The binding site on ThiF, a thiamine biosynthesis protein from Bacillus, poses a problem of mixed chemistry. Nonpolar side chains lie among amides, hydroxyls and charges, so a binder must cover the greasy patches while compensating any polar group that it strips of water.

The target sequence is: MRCEAGEKIEIISKSYLSLFSRQQFHQFFNEQENIVYIDTGNDAVDLIKGNPSEETIKQQEESGYTGQTVTGLRVKGETILAPVAELYPDVLTDEDTIAPSDISCDQVIVSQPQRRITNQYSALAVNNMLNFIVNQYLIVNHHMVFHAKKGYSRAFPVTEEQRQLFNLTNKGIKE

The starting design, a 76-residue minibinder, is: GYRKIAKKLGEKALDAIYVEHDEEKEQETYAQLVKLLMKVAKKRRDNPGSKELSKSVNYIFDILGDLVVELQIVFN

The predicted pose of the binder on its target:
Amino acid sequence: MRCEAGEKIEIISKSYLSLFSRQQFHQFFNEQENIVYIDTGNDAVDLIKGNPSEETIKQQEESGYTGQTVTGLRVKGETILAPVAELYPDVLTDEDTIAPSDISCDQVIVSQPQRRITNQYSALAVNNMLNFIVNQYLIVNHHMVFHAKKGYSRAFPVTEEQRQLFNLTNKGIKE
Amino acid sequence: GYRKIAKKLGEKALDAIYVEHDEEKEQETYAQLVKLLMKVAKKRRDNPGSKELSKSVNYIFDILGDLVVELQIVFN
């Protein structure tokens, strides 16, 4: 049986983040009757300020390897899966998602730098979500966290009730 | 076909990333690729034997993955 309702998919990568953009997408998500909102983001490298020490060098070397991907879902005006800003409210107010003014003036930085390997984890997590949505009309996981240096990811699956409320059999009717 | 459209969108996204440095255009072209993916995937579900539609879906996924990797904060 075909479902007459459609879904919209919006995807935001943390590779280039501004606080303003996440605020806009969070508002947009809450205004939609039906939406799938996949947000991915990873922590930036903690740049050394001032004179380096052994501790600050080690902190910089260990930073920038973690991240998350969160799928928000609204169906018929109800939030079924919490979006990123409900799970991690700090993404709407966290100054670290905006290029801080105290970064070295020798660098032109829109936001703090990110590591390519961590961006590859983000890319896989997003395509993982998209793969099941577009090929099987299925949302398997609500969100995932990953660590690119330790080499792991952890998924937090949807409940069976949440899974059944998601219906993409008429994907493309509401584009 | 669909792969030509996807290629054009991928090139537009890369220009937004590397040439124009335009975050809104990056996100908009990425979203257009996702909408294309959904459209082509729906057509493939309606015609599951089509190798052309399967190739198109796979190609769009490849572009989307590459774009997430290329969306980096660049020191200038």

All structures and binding outcomes here are computed, not measured. The binder meets the target mainly through its second and third helices. Each mutant is built on the running best, initially the starting design, and compared with it.

## Mutant 1: Ile73 to Glu

Binder Ile73, in helix 3, rests against target Pro113. With Ile73 to Glu, predicted binding improves over the running best.

The glutamate only brushes target Gln114 and Asn119, so no firm new contact explains the gain. A carboxylate may simply suit these polar surroundings better than a hydrocarbon. Glu73 is carried forward.

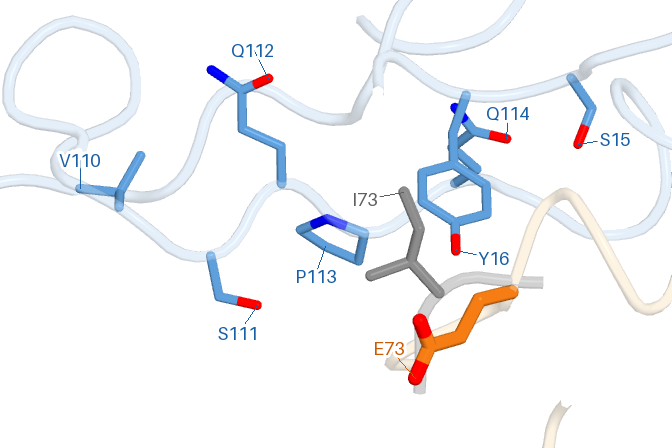
Ile73 to Glu, with the old side chain in gray, the new one in orange and target residues, including Pro113 and Gln114, in blue. Each close-up shows one of several predicted models, with close polar atoms joined by dashes; the text counts only contacts that most of the models share.

## Mutant 2: Ala31 to Asn, Gln72 to Gly

Binder Ala31, in helix 2, has no stable partner on the target. Binder Gln72, in helix 3, hydrogen-bonds to target Asn42 and Ser122 and lies against Asn119. What these replacements are predicted to do to binding is strengthen it.

Asn31 grazes target Ile12 and Ser13, and Gly72 grazes target Gln114 and Asn119. Binder Ala41 and Phe61 settle against target Val134, and the backbone of binder Val69 gains a hydrogen bond to target Asn119. Removing the glutamine may let the helix seat better, though neither replacement is tested alone. Both are kept.

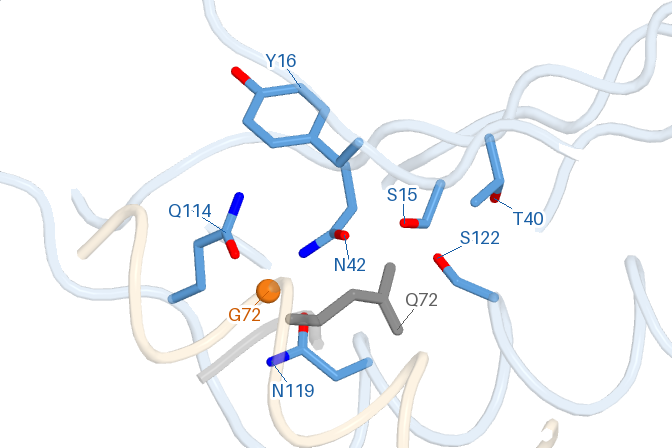
Gln72 to Gly, with target Asn42, Gln114, Asn119 and Ser122.

## Mutant 3: Phe61 to Ile, Glu73 to Tyr

Binder Phe61, in helix 3, spreads across target Asn127, Leu130, Asn131 and Val134, and its backbone hydrogen-bonds to Asn127. Binder Glu73 just reaches target Gln114. When both replacements are applied, contact with the target should weaken sharply.

Ile61 holds on to target Asn127 alone, and Tyr73 meets target Ile109. Binder His21 picks up target Cys105, while binder Val69 loses its packing against target Asn119. Isoleucine probably cannot cover what the ring covers, but the tyrosine may share the blame. Neither is kept.

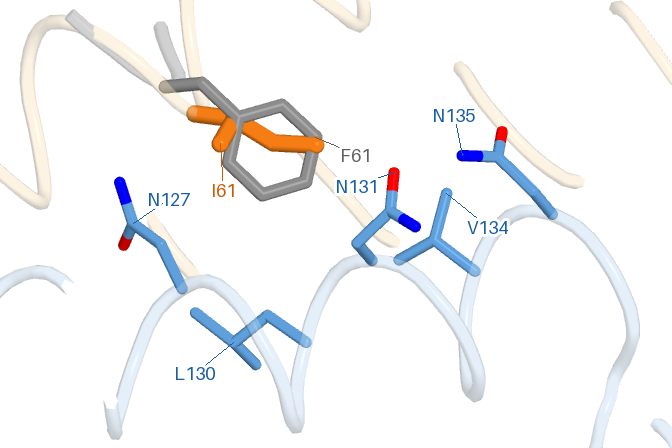
Phe61 to Ile, with target Asn127, Leu130, Asn131 and Val134.

## Mutant 4: Val69 to His

Binder Val69, in helix 3, nestles among target Arg116, Asn119 and Gln120, with its backbone bonded to Asn119. For the binder carrying Val69 to His, the modelled association is strongly disfavored relative to the running best.

His69 touches target Arg116 and Gln120 and hydrogen-bonds to the arginine, but it lets go of Asn119. The salt bridge from binder Glu70 to target Arg116 also disappears. The larger ring seems to disturb more than its new bond repays, and Val69 stays.

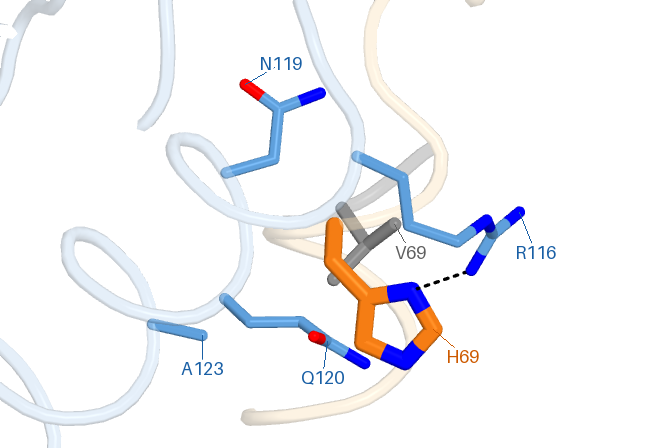
Val69 to His, with target Arg116, Asn119 and Gln120.

## Mutant 5: Phe61 to Gln, Val69 to Gln

Binder Phe61 covers the patch around target Leu130, and binder Val69 the patch around target Asn119. The double glutamine mutant is expected to bind much worse.

Gln61 merely skims its patch, and Gln69 retains only target Gln120. New contacts elsewhere, including a hydrogen bond from binder Glu26 to target Tyr16, do not compensate. Flexible amides are probably poor substitutes for well-fitted nonpolar groups, even against partly polar surfaces. The running best stands.

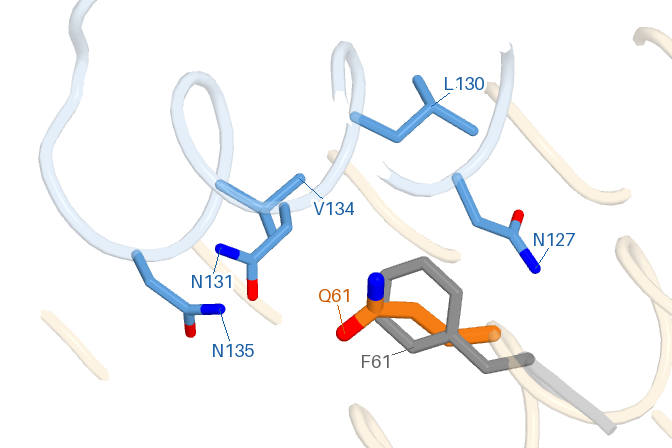
Phe61 to Gln, with target Asn127, Leu130, Asn131, Val134 and Asn135.

## Mutant 6: Leu64 to Lys

Binder Leu64, in helix 3, makes only glancing contact with target Asn127 and Leu130. With Leu64 to Lys, predicted binding deteriorates greatly versus the running best.

Lys64 lies against target Leu130 and hydrogen-bonds to Asn127, while binder Phe61 loses both its bond and its packing with that asparagine. The lysine may compete with its neighbor, and partly burying a charge is costly. Leu64 is retained.

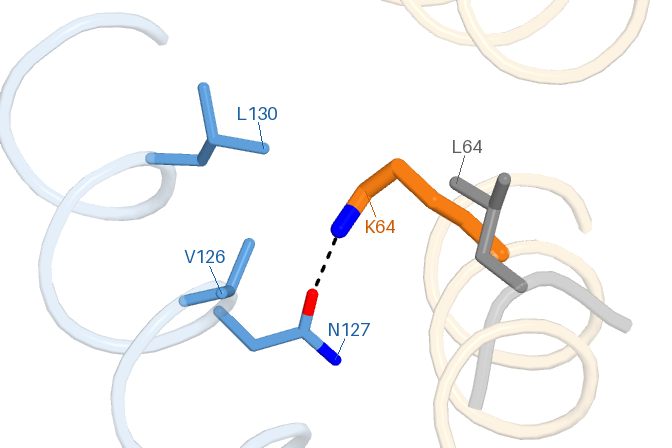
Leu64 to Lys, with target Val126, Asn127 and Leu130.

## Mutant 7: Ala41 to Ile, Glu73 to Ile

Binder Ala41, in helix 2, sits against target Val134, and binder Glu73 lightly touches target Gln114. The computed effect of these replacements is to weaken binding severely.

This mutant cannot be placed reliably on the target, so its contacts are unknown. Isoleucine may be too bulky at position 41, and at position 73 it undoes an earlier favorable replacement. Both are dropped.

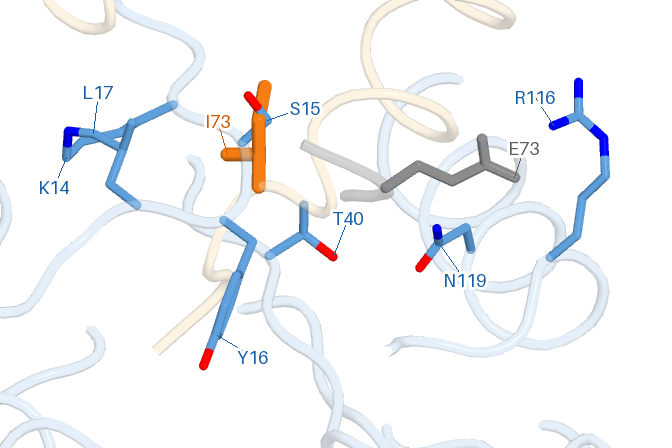
Glu73 to Ile, with the mutant laid onto the earlier design's pose, near target Tyr16, Arg116 and Asn119.

## Mutant 8: Val34 to Tyr, Leu71 to Asn

Binder Val34, in helix 2, contacts target Ile11 and Leu130, while binder Leu71, in helix 3, grazes target Ser15. When these replacements are applied, the hold on the target is predicted to weaken greatly.

Tyr34 keeps target Leu130 but trades Ile11 for Ile9. Asn71 hydrogen-bonds to target Ser13 and leans on Lys14, and binder Glu23 bonds to target Ser21. However, binder Ala41 and Val69 lose their packing against target Val134 and Asn119, respectively. The large ring may shift the helices, although the lost leucine could matter too. Neither replacement is kept.

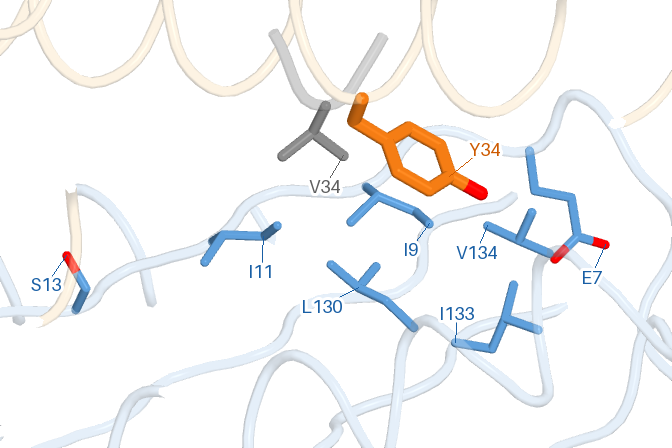
Val34 to Tyr, with target Ile9, Ile11 and Leu130.

## Mutant 9: Phe61 to Asp

The ring of binder Phe61 spans the target helix from Asn127 to Val134. For the binder carrying Phe61 to Asp, predicted association is heavily disfavored relative to the running best.

No dependable bound structure emerges. Because this replacement comes alone, it ties the loss directly to position 61. Aspartate presumably removes the ring's broad cover and puts a charge beside nonpolar residues. Phe61 stays.

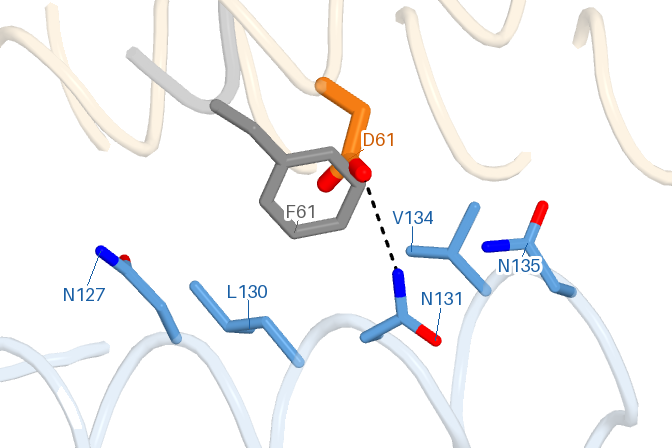
Phe61 to Asp, with target Asn127, Leu130 and Val134.

## Mutant 10: Leu64 to Ile, Glu70 to Gln

In helix 3, binder Leu64 skims target Asn127 and Leu130, and binder Glu70 forms a salt bridge with target Arg116. This mutant is predicted to bind the target worse.

Ile64 and binder Leu37 now press on target Leu130, and binder Glu73 meets target Pro113, but Gln70 has no lasting partner. Losing the charge pair is a plausible cost. So is isoleucine's branching near the backbone, which suits a helix less well than leucine's shape. Both are set aside.

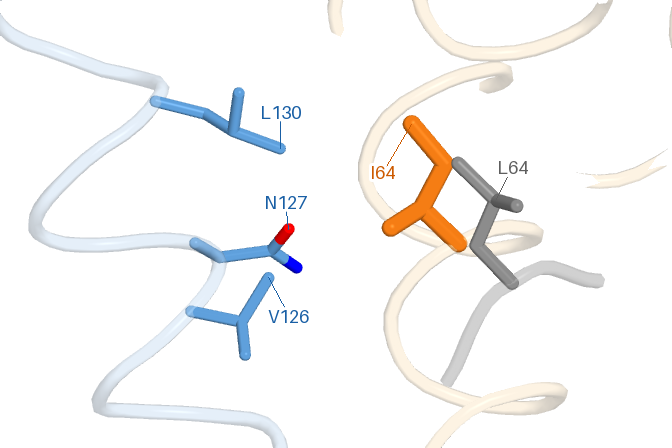
Leu64 to Ile, with target Val126, Asn127 and Leu130.

## Mutant 11: Phe61 to Glu, Phe75 to Arg

Binder Phe61 lies over target Leu130 and its neighbors, while binder Phe75, in the terminal loop, only brushes target Gln114. With both replacements, computed binding deteriorates steeply versus the running best.

Glu61 keeps the backbone bond to target Asn127 and adds a hydrogen bond to Asn135, but the ring's packing is gone. Arg75 lies on target Tyr16 and bonds to its backbone, while binder Val69 loses its bond to target Asn119. The arginine's share is unknown, but the result fits a need for nonpolar area at position 61. Neither is kept.

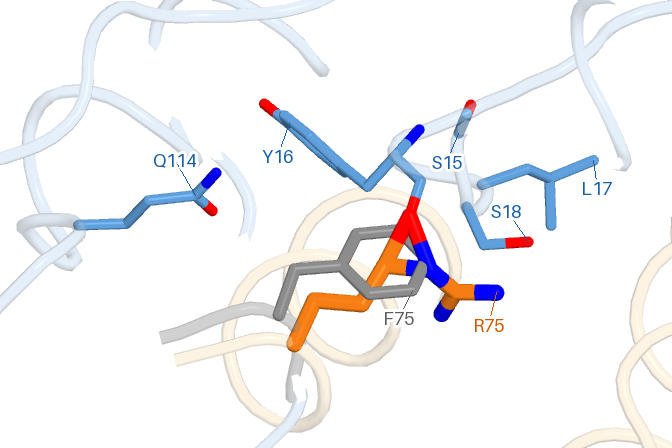
Phe75 to Arg, with target Tyr16, Leu17 and Gln114.

## Mutant 12: Gln27 to Asn, Asp46 to Lys

In helix 2, binder Gln27 hydrogen-bonds to the backbone of target Ser13 and touches Lys14 and Phe25. Binder Asp46 makes no persistent contact. What this pair is expected to do to binding is strengthen it.

Asn27 keeps only target Lys14, and binder Asn31 takes over the bond to target Ser13. Binder Glu23 bonds to target Ser21, and binder Lys42 meets target Glu175. In exchange, binder Val34 leaves target Ile11, and binder Val69 loses its bond to target Asn119.

The shorter amide may let nearby polar groups pair better. Lys46 still has no steady partner, but its reversed charge could act at a distance. Both replacements are carried forward.

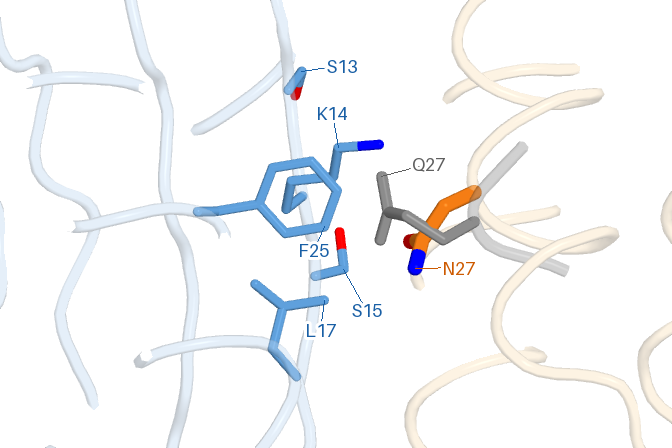
Gln27 to Asn, with target Ser13, Lys14 and Phe25.

## Mutant 13: Val68 to Met, Gly72 to Val

Binder Val68, in helix 3, fits against target Tyr16, Ser122 and Ala123, with a backbone bond to Tyr16. Binder Gly72 grazes target Tyr16, Gln114 and Asn119. When both are enlarged, modelled binding should weaken.

Met68 reaches target Thr40, Ala123 and Val126, and Val72 meets target Ser15 and Asn119. Binder positions 68 and 71 both lose target Tyr16, and binder Glu23 and Arg45 lose bonds to the target backbone. The added bulk probably prevents close seating, so Val68 and Gly72 remain.

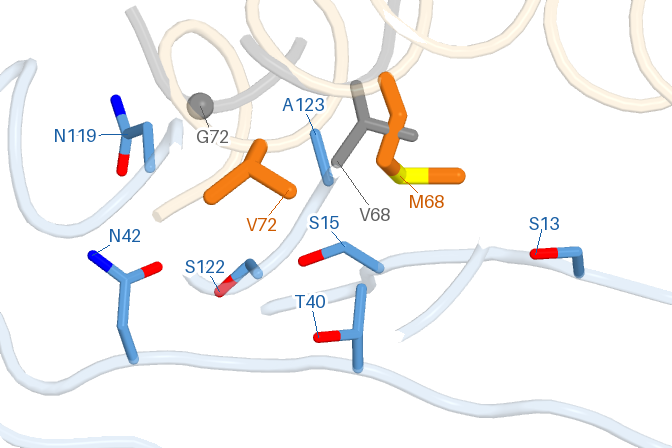
Val68 to Met and Gly72 to Val, with target Ser15, Thr40, Asn119, Ser122 and Ala123.

## Mutant 14: Leu64 to Phe

Binder Leu64 still sits at the fringe of target Asn127 and Leu130. The Leu64 to Phe mutant is predicted to bind far worse.

Phe64 rests on target Leu130, while binder Val34 moves from that leucine to target Ile11. Binder Asn27 and Val69 gain backbone bonds, but Val69 loses packing against target Asn119, and binder Asn31 loses its bond to target Ser13. Given the lysine and isoleucine results, leucine may matter more for fitting among its neighbors than for direct contact. It is retained.

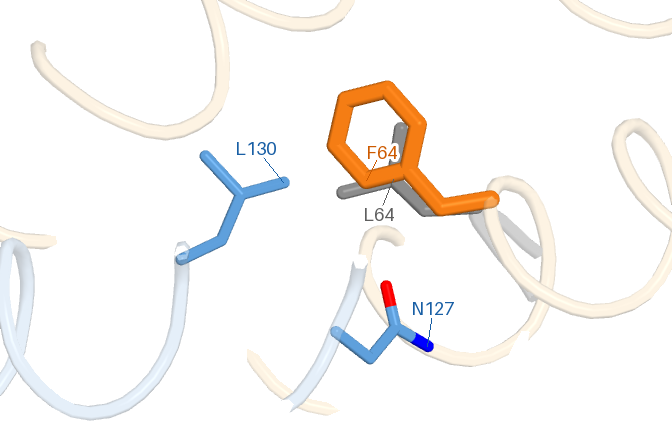
Leu64 to Phe, with target Asn127 and Leu130.

## Mutant 15: Gly65 to Ala, Glu73 to Ser

Binder Gly65, in helix 3, lightly touches target Ala123 and Asn127. In the running best, binder Glu73 lies along target Arg116, forms a salt bridge with it and hydrogen-bonds to target Asn119. For the binder carrying both replacements, computed association is disfavored.

Ala65 makes the same faint contacts as glycine, and Ser73 only skims target Gln114, Arg115 and Asn119. Binder Phe75 shifts from target Tyr16 to target Val45 and Leu47. The lost salt bridge is a likely cost, though the added methyl group may contribute. Neither is kept.

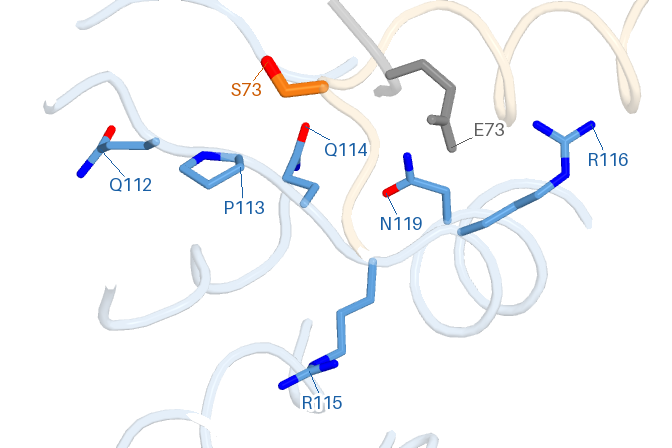
Glu73 to Ser, with target Gln114, Arg115, Arg116 and Asn119.

## What the predictions favor

The overall best is mutant 12, which is predicted to bind far better than the start, with a confidently modelled interface. It carries Gln27 to Asn, Ala31 to Asn, Asp46 to Lys, Gln72 to Gly and Ile73 to Glu.

Its sequence is: GYRKIAKKLGEKALDAIYVEHDEEKENETYNQLVKLLMKVAKKRRKNPGSKELSKSVNYIFDILGDLVVELGEVFN

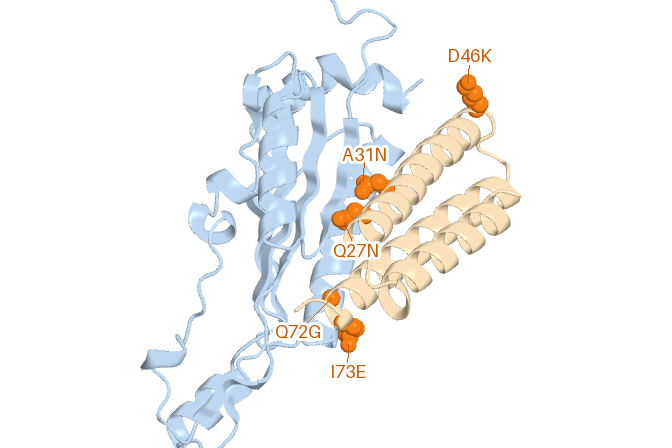
The final complex, with the target in pale blue, the binder in pale orange and side chains that differ from the start as orange spheres.

On binder helix 3, the predictions favor phenylalanine at 61 over target Asn127, Leu130 and Asn131, leucine beside it at 64, and compact valine at 69. Paired replacements also suggest keeping valine at 68 and glycine at 65 and 72. Glutamates at 70 and 73 complement target Arg116, while binder Leu71 and Phe75 cover target Tyr16.

On helix 2, the favored design sets nonpolar residues at 34, 37 and 38 against target Leu130, Val134 and Ile11. Polar contacts flank them. Binder Glu23, Asn27 and Asn31 engage the target between Ser13 and Ser21, and binder Lys42, Arg44 and Arg45 bond around target Asn135, Tyr137 and the chain's end. Many of these roles rest on the modelled structure alone.

The predictions argue against polar or smaller residues at 61, lysine or a ring at 64, loss of the acids near target Arg116 and, less certainly, extra bulk at 34, 41, 68 or 72. They favor preserving close nonpolar fit over adding hydrogen bonds at its expense.